Scientist: The target is a flavodoxin-like domain-containing protein from the Asgard group, with the sequence: MNYLVVYYSRTGNNRTIAESIASQLSADIDEIIDKKGRQGRLNWLRAGRDSRAGNLTEIEYQKNPQDYDTIIIGAPIWAWSPIPPLRTYLKEVDLKGKRVAFFICSQSDAYINMFQTLAEMTPDSEHIGNFGIQEKRFKNEDYSADLEAFIDKIR

The starting minibinder is: QSIMEKLLDWMFKMEPDLREFLSGDDEENAEVVVAFFAEEQDVNPTPEEVEKGIELARKFRAYLKSQ

This is the structural model for those sequences.
């Protein structure tokens, strides 16, 4: 079984989680780069609007998911919606027949409903697990047991 | 104080750039303002509260445009 961890991270939280998963699985790791500026309050509002509208964006990434058996994909959510860089990635790559897992670190617990939306966006993949955590728990609690349980489930 | 009462109070006090954003023509702007409120105030509204909050923000947008 060979693994790819793919992530988008604005503030570093999802990067930290991606790096931990990649270390534990001995996985390759890839970052989705959003070519549109996303820093600052005005850009946060625009990002939220783009997320709610279902808009795409221009992205860069390095790895081809077709080279892997299992793809673990992580991102935040903005304005309770899938973010444009993730929407764009899922439309550009071919995940048909792959084992796919998702992870989300978000401010609210809205990630609970978002995993179903992400699964519906990847209908030809085998969905093998989800990991969600609120930002305040990520920053203030030891989440390692929960993350290890997720990793064991998807191994 | 209910999340709806907090949202209404917050909208009357929100900064000019947020008021300008809410007043814009895109229908998603009200949705985004409610999401920004929730993040800034560290509240976790239920799906029903999100829907009602968006409706309230749209009414507030109409109020702002009537000024």
């Amino acid at each position: 079984m060979n693994y790819l961890v793919v992530y988008y991270s604005r503030t570093g939280n999802n990067r930290t989680i991606a790096e931990s998963i990649a270390s534990q699985l001995s996985a390759d790791i890839d970052e989705i780069i959003d070519k549109k500026g996303r820093q600052g309050r005005l850009n946060w509002l625009r990002a939220g609007r783009d997320s709610r509208a279902g808009n795409l964006t221009e992205i860069e990434y390095q790895k081809n998911p077709q080279d892997y058996d299992t793809i673990i994909i992580g991102a935040p959510i903005w304005a309770w919606s899938p973010i444009p860089p993730l929407r764009t990635y899922l439309k550009e790559v071919d995940l048909k027949g792959k084992r796919v897992a998702f992870f989300i670190c978000s401010q609210s617990d809205a990630y609970i409903n978002m995993f179903q939306t992400l699964a519906e966006m990847t209908p030809d993949s085998e969905h093998i697990g989800n990991f969600g955590i609120q930002e305040k728990r990520f920053k203030n609690e030891d989440y390692s047991a929960d993350l290890e349980a997720f990793i064991d489930k998807i191994r | 104080q209910s999340i709806m009462e907090k949202l209404l109070d917050w909208m009357f006090k929100m900064e000019p750039d947020l008021r300008e954003f809410l007043s814009g023509d895109d229908e998603e702007n009200a949705e985004v303002v409610v999401a920004f409120f929730a993040e800034e105030q560290d509240v976790n509204p239920t799906p029903e509260e999100v829907e009602k909050g968006i409706e309230l923000a749209r009414k507030f947008r109409a109020y702002l445009k009537s000024q």

Colleague: All structures and binding outcomes here are computed predictions, not laboratory measurements.

Scientist: Binder Ala35 rests against target Ala79 and Trp80, and binder Val50 meets the same tryptophan. Is this binder improved by Ala35Met/Val50Arg?

Colleague: It appears not; predicted binding worsens. The mutant has no reliable placement on the target, so its contacts are unknown. Arginine may be a poor substitute for a compact nonpolar group beside that ring, but either swap could be responsible.

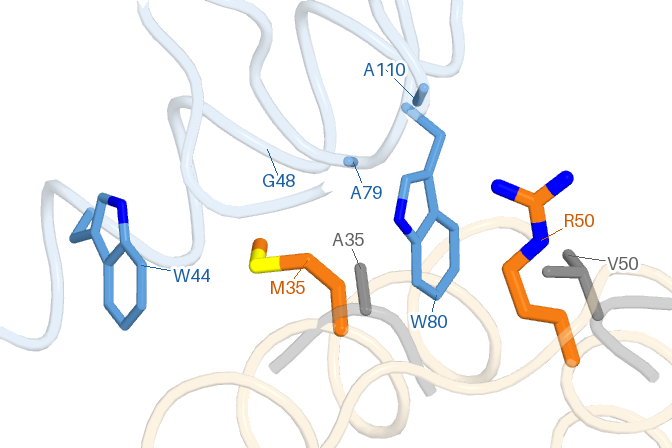
Ala35Met/Val50Arg near target Trp44, Ala79 and Trp80, with old side chains gray, new ones orange and target residues blue. In every panel, a dashed line is a polar contact in that particular model; only those that persist from model to model count as bonds in the text.

Scientist: Phe21, in the binder's first helix, touches target Leu45, while Glu31, in its second, forms a salt bridge with target Arg52. What is expected of Phe21Ile/Glu31Trp relative to the best design so far?

Colleague: Likely much impaired, with no dependable bound structure. Tryptophan cannot replace the negative charge facing the arginine, and isoleucine may cover the leucine less well than a phenyl ring does.

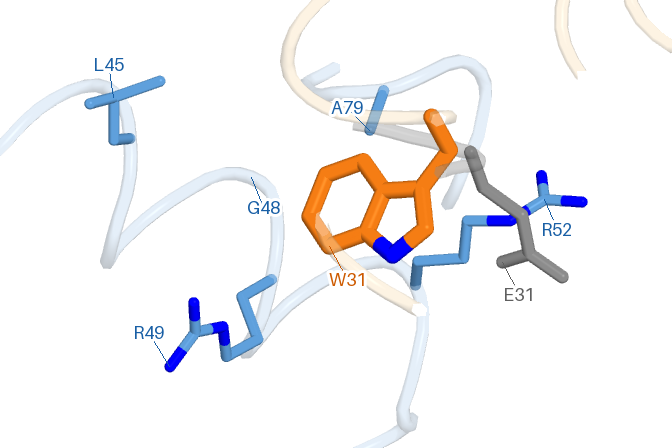
Glu31Trp with target Arg49, Arg52 and Ala79.

Scientist: Binder Val32 sits against target Leu45, Gly48 and Arg49, and Val43, in a binder loop, just grazes target Gln107. Verdict on Val32Phe/Val43Leu?

Colleague: Strongly detrimental in the prediction, and the docking is uncertain. Glycine lets a neighbouring helix come close, so I suspect there is too little room for phenylalanine over target Gly48.

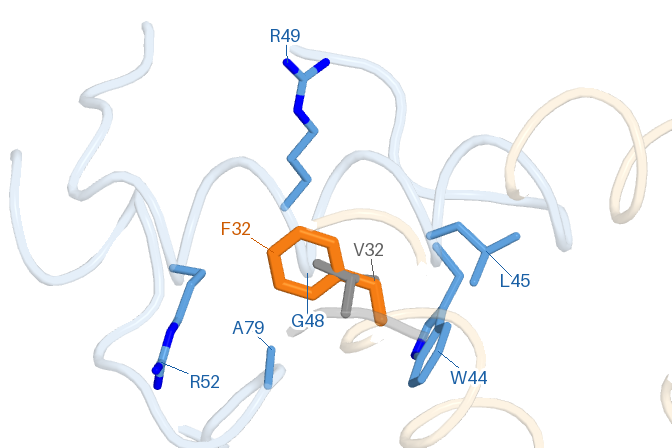
Val32Phe among target Leu45, Gly48, Arg49 and Arg52.

Scientist: Binder Glu15 pairs with target Arg41, and binder Glu28 lies against target Arg52 and Ala53. Does Glu15Lys/Glu28Asp weaken or strengthen the association?

Colleague: It is predicted to weaken it, and no new contacts can be trusted. Lysine would bring a positive charge toward the arginine, while aspartate keeps the charge of glutamate with less reach.

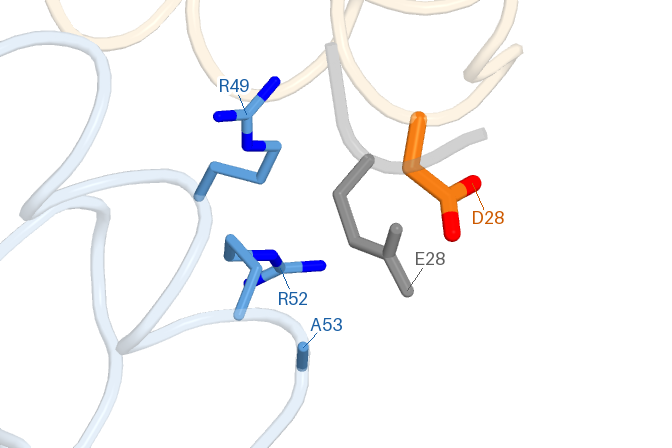
Glu28Asp beside target Arg49, Arg52 and Ala53.

Scientist: Binder Phe36 contacts target Arg41, Trp44 and Leu45, and binder Glu31 has its bridge to target Arg52. Does Glu31Trp/Phe36Trp improve the binder?

Colleague: Apparently not; computed binding is worse, so the starting design stays. With no clear bound arrangement, I can only infer that losing the charge pair, fitting in larger rings, or both, is costly.

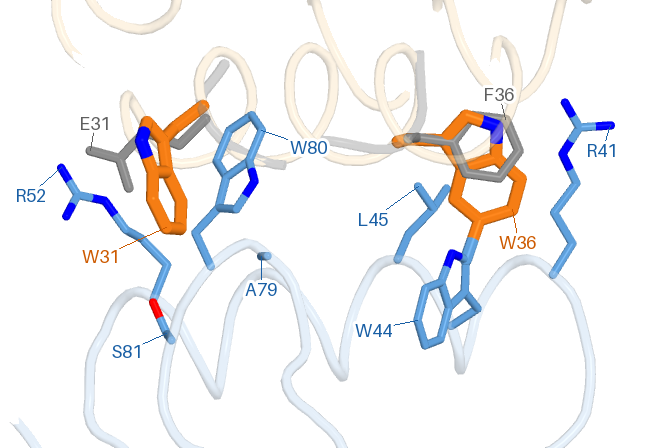
Glu31Trp/Phe36Trp with target Arg41, Trp44, Leu45 and Arg52.

Scientist: Return to binder Val32, over target Leu45, Gly48 and Arg49, and add binder Asn44, a loop residue touching target Ser108. How should Val32Tyr/Asn44Met compare with the best design so far?

Colleague: Binding is expected to be far poorer, and the mutant finds no convincing position. Tyrosine resembles the earlier phenylalanine at binder position 32, which supports the idea of crowding, though the loop swap may contribute.

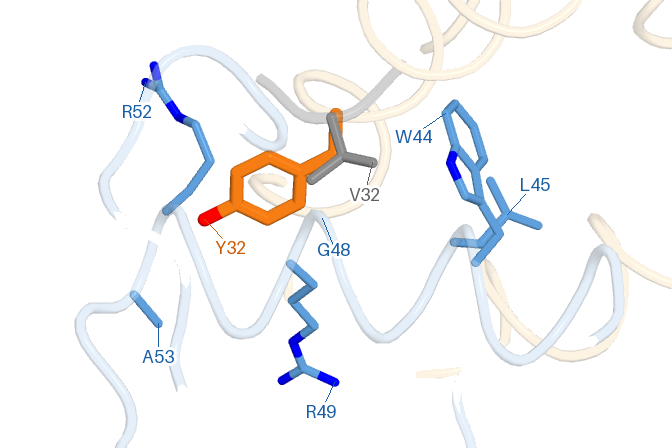
Val32Tyr near target Leu45, Gly48 and Arg49.

Scientist: Binder Phe21 leans on target Leu45, and Val50, in the binder's third helix, on target Trp80. Your verdict on Phe21Val/Val50Ile?

Colleague: Detrimental, as modelled, with the contacts unresolved. Both positions remain hydrophobic, so shape may be the issue: valine offers much less surface than phenylalanine, and isoleucine adds bulk beside the tryptophan.

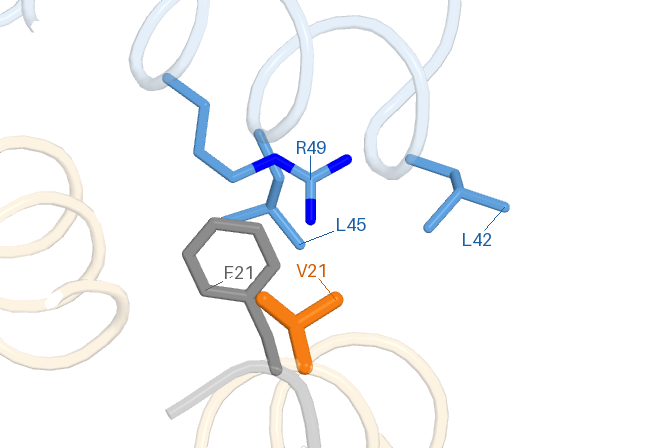
Phe21Val with target Leu42, Leu45 and Arg49.

Scientist: Glu31Trp/Val32Trp replaces the binder's acid facing target Arg52 and its valine facing target Leu45, Gly48 and Arg49. Is the association weaker or stronger?

Colleague: Much weaker, by prediction. No trustworthy complex emerges, but the mutant combines two suspected problems, a missing salt bridge and a large ring where the helices approach closely.

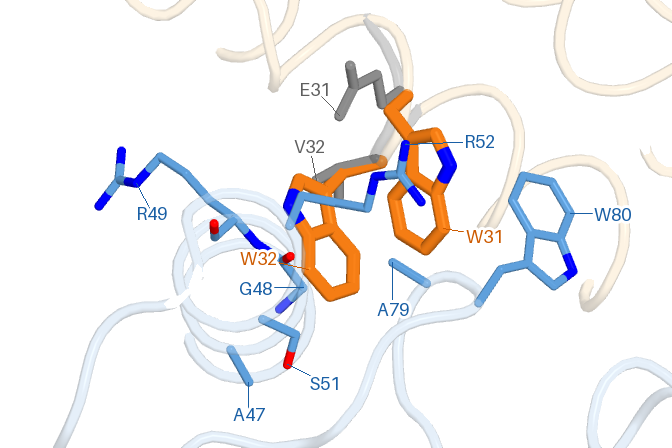
Glu31Trp/Val32Trp laid onto the earlier design's pose, near target Gly48, Arg49 and Arg52.

Scientist: Binder Glu28 touches target Arg52 and Ala53, and binder Glu31 pairs with that same arginine. Is Glu28Trp/Glu31Arg an improvement?

Colleague: It appears not; predicted binding falls sharply, and the binder's placement is unclear. Removing acids and adding arginine probably suits this arginine-rich target helix poorly, and tryptophan may also be too bulky.

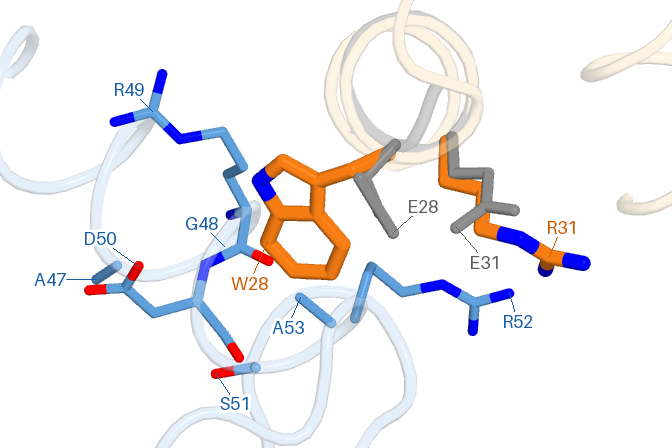
Glu28Trp/Glu31Arg laid onto the earlier design's pose, beside target Arg49, Arg52 and Ala53.

Scientist: Binder Ala35 meets target Ala79 and Trp80, while its neighbour Phe36 meets target Arg41, Trp44 and Leu45. What is the expected outcome of Ala35Phe/Phe36Asn?

Colleague: Likely greatly improved, and this becomes the best design so far. Binder Phe35 keeps the alanine's partners and reaches target Arg52. Binder Asn36 touches target Leu45 and hydrogen bonds to its backbone.

The whole binder shifts, bringing its Met14 against target Arg41 and Leu45, and its Asp17 into packing contact with Arg41. Binder Glu15 loses its bridge to that arginine, and binder Asp26 and Glu28 stop packing against target Arg49 and Arg52, respectively. A smaller, polar residue at position 36 may allow better seating, but the swaps arrive together and neither can take the credit alone.

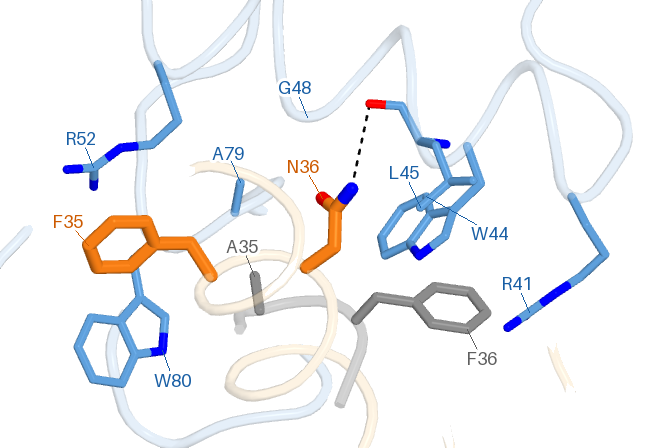
Ala35Phe/Phe36Asn with target Trp44, Leu45, Arg52, Ala79 and Trp80.

Scientist: In that design, binder Leu18 contacts target Leu45, and Pro45, in a binder loop, contacts target Trp80. Verdict on Leu18Ile/Pro45Ile?

Colleague: Predicted to be very detrimental, without a reliable bound structure. Isoleucine branches closer to the backbone than leucine and lacks proline's rigid ring, so either helix packing or loop shape could suffer.

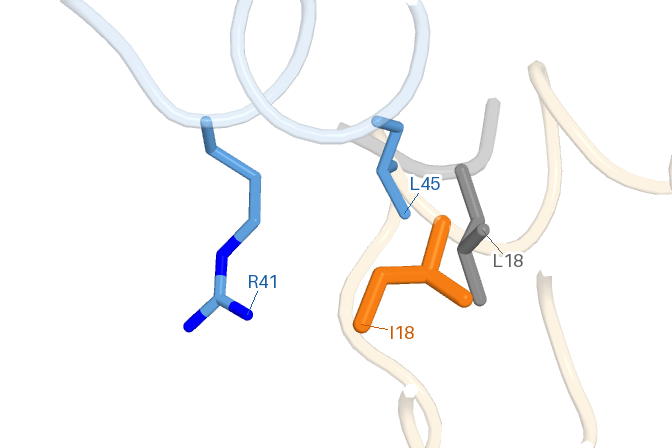
Leu18Ile beside target Arg41 and Leu45.

Scientist: Binder Glu28 now lies against target Arg49 and forms a salt bridge with it, while binder Phe35 touches target Arg52, Ala79 and Trp80. Does Glu28Ile/Phe35Ala weaken or strengthen the association?

Colleague: It strengthens it greatly in the prediction, and both swaps carry forward. Binder Ile28 spans target Arg49, Arg52 and Ala53, and the restored Ala35 still meets target Ala79 and Trp80. The hydrogen bond from binder Asn36 moves to the backbone of target Trp44, and binder Ala38 leaves target Trp80. Binder Glu39 trades a hydrogen bond to the backbone of target Gln107 for packing against that residue, and comes near the like charge of target Glu135.

Arginine has a hydrocarbon stem beneath its charged tip, which could make a good surface for isoleucine. Removing the ring may help too.

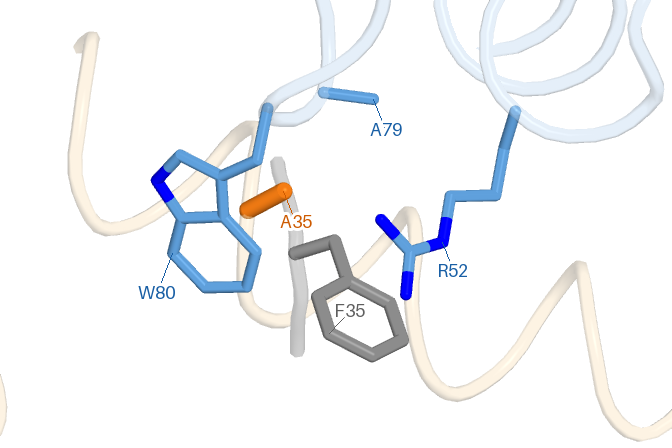
Phe35Ala with target Arg52, Ala79 and Trp80.

Scientist: Binder Lys13 only brushes target Arg41, whereas binder Phe21 now lies across target Leu45, Arg46 and Arg49. How is Lys13Leu/Phe21Ile expected to fare against the best design so far?

Colleague: Likely severely impaired. Binder Leu13 makes no lasting contact, and Ile21 touches target Leu42, Leu45 and Arg46 but not Arg49. Binder Asn29 also loses its hydrogen bond to Arg49, while binder Glu39 meets target Trp44 and leaves Glu135. The looser hold on target Arg49 is a plausible cause.

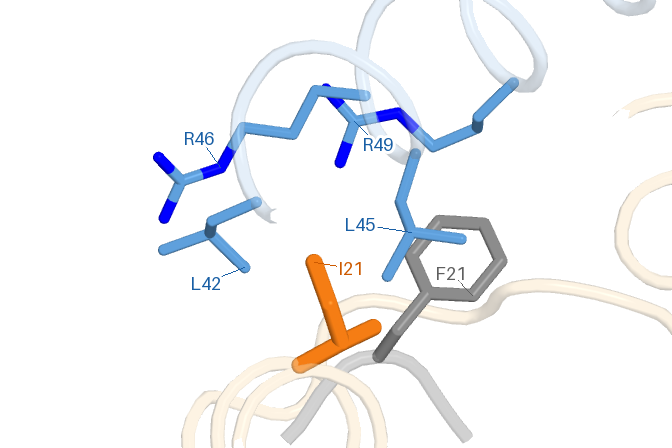
Phe21Ile among target Leu42, Leu45, Arg46 and Arg49.

Scientist: Binder Met14 rests on target Arg41 and Leu45, and the backbone of binder Val43 hydrogen bonds to target Gln107. What is the verdict on Met14Asp/Val43Gln?

Colleague: Highly detrimental, as computed. Neither new residue stays in contact with the target. Binder Glu15 and Glu40 pair with target Arg41 in place of binder Asp17, and binder Glu20 loses target Leu42 and Arg46. The new salt bridges apparently cannot make up for what is lost, including methionine's nonpolar packing.

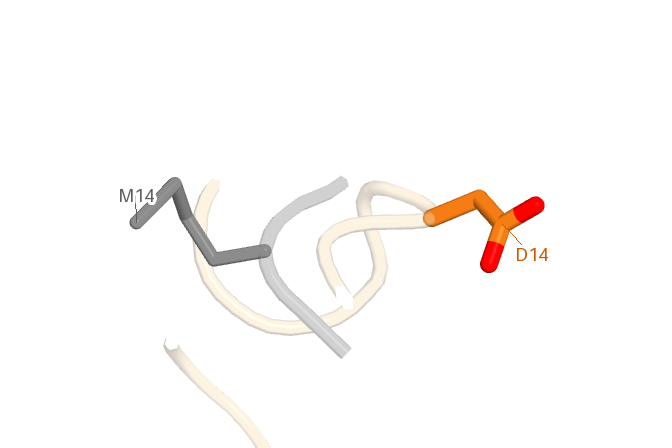
Met14Asp with the old binder laid onto the new pose and no target residue close enough to be drawn.

Scientist: Binder Ile28 covers target Arg49, Arg52 and Ala53, and binder Asn29 hydrogen bonds to Arg49. Does Ile28Glu/Asn29Asp loosen or tighten binding?

Colleague: It is predicted to loosen it. Binder Asp29 forms a salt bridge with target Arg49, but binder Asp26 loses its own, and Glu28 has no stable partner. Binder Phe21 gains a backbone hydrogen bond to that arginine, while binder Val43 loses one to target Gln107. The mutant seems to exchange one charge pair for another while giving up the isoleucine's packing.

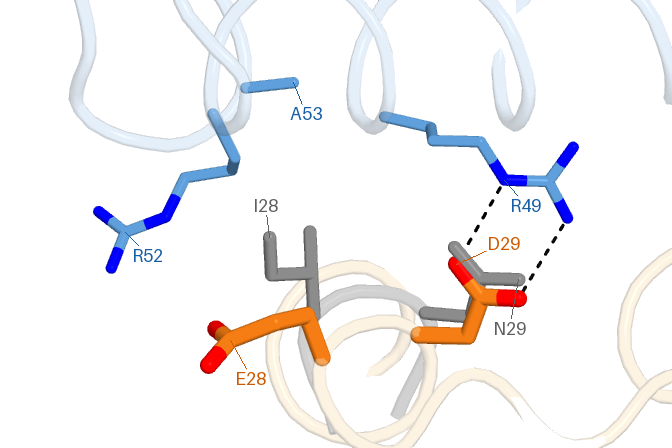
Ile28Glu/Asn29Asp beside target Arg49, Arg52 and Ala53.

Scientist: Take binder Asn29 again, bonded to target Arg49, along with binder Val50 on target Trp80. Is the binder better with Asn29Phe/Val50Lys?

Colleague: It seems not; modelled binding declines. Binder Lys50 still touches the tryptophan, but Phe29 finds no consistent contact. Despite some gains elsewhere, binder Glu20 and Asp26 lose their bridges to target Arg46 and Arg49, respectively. Disturbing that polar network may explain the decline.

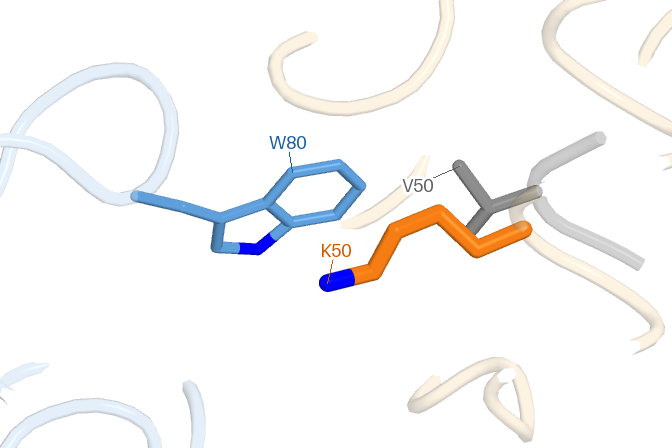
Val50Lys next to target Trp80.

Scientist: Binder Phe21 covers target Leu45, Arg46 and Arg49, and binder Ile28 covers target Arg49, Arg52 and Ala53. What is the outlook for Phe21Leu/Ile28Lys against the best design so far?

Colleague: Binding is expected to be much worse, and the bound arrangement is uncertain. Leucine lacks the broad ring, and lysine would put a positive charge among arginines; either could be damaging.

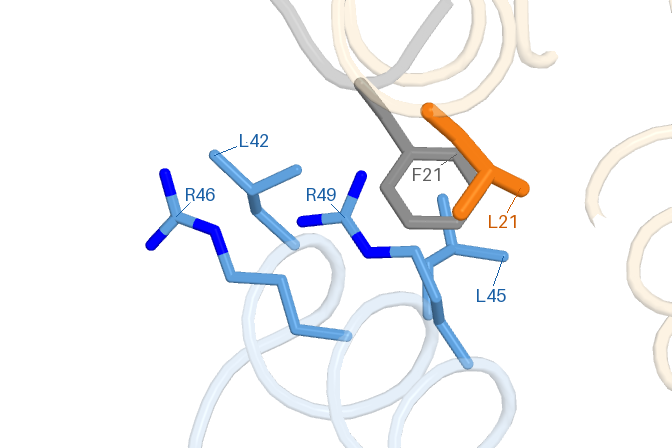
Phe21Leu with target Leu42, Leu45, Arg46 and Arg49.

Scientist: Which design comes out best overall?

Colleague: The one differing from the start by Glu28Ile/Phe36Asn. It is predicted to bind far better, with a confidently modelled interface: QSIMEKLLDWMFKMEPDLREFLSGDDEINAEVVVANFAEEQDVNPTPEEVEKGIELARKFRAYLKSQ

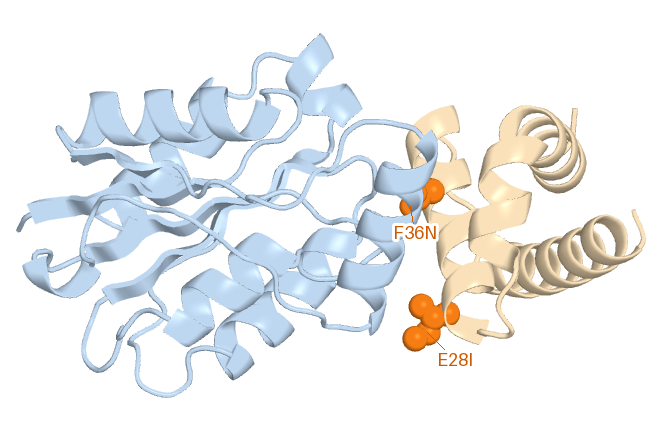
The whole final complex, target pale blue and binder pale orange, with the Glu28Ile/Phe36Asn side chains as orange spheres.

Scientist: So what does this target want from a binder?

Colleague: The predictions favor nonpolar packing along the target helix from Arg41 to Ala53, bordered by acids. Binder Met14, Leu18 and aromatic Phe21 gather around target Leu45, Ile28 lies along target Arg49 and Arg52, and compact Val32 fits over target Gly48. Binder Asp17, Glu20, Asp26 and Glu31 pair with target Arg41, Arg46, Arg49 and Arg52, respectively.

Small amides suit binder positions 29 and 36, bonding to target Arg49 and the Trp44 backbone. Small nonpolar Ala35 and Val50 meet target Trp80, while binder loop residues 42 to 44 hydrogen bond to target Gln107, with Asp42 also pairing with target Lys136.

On the binder, the predictions disfavor aromatic rings at 32, aliphatic replacements for Phe21, charged residues at 14 or 28, and losing the acid at 31. Every mutant carries paired swaps, so these preferences are inferences, firmest where several mutants agree.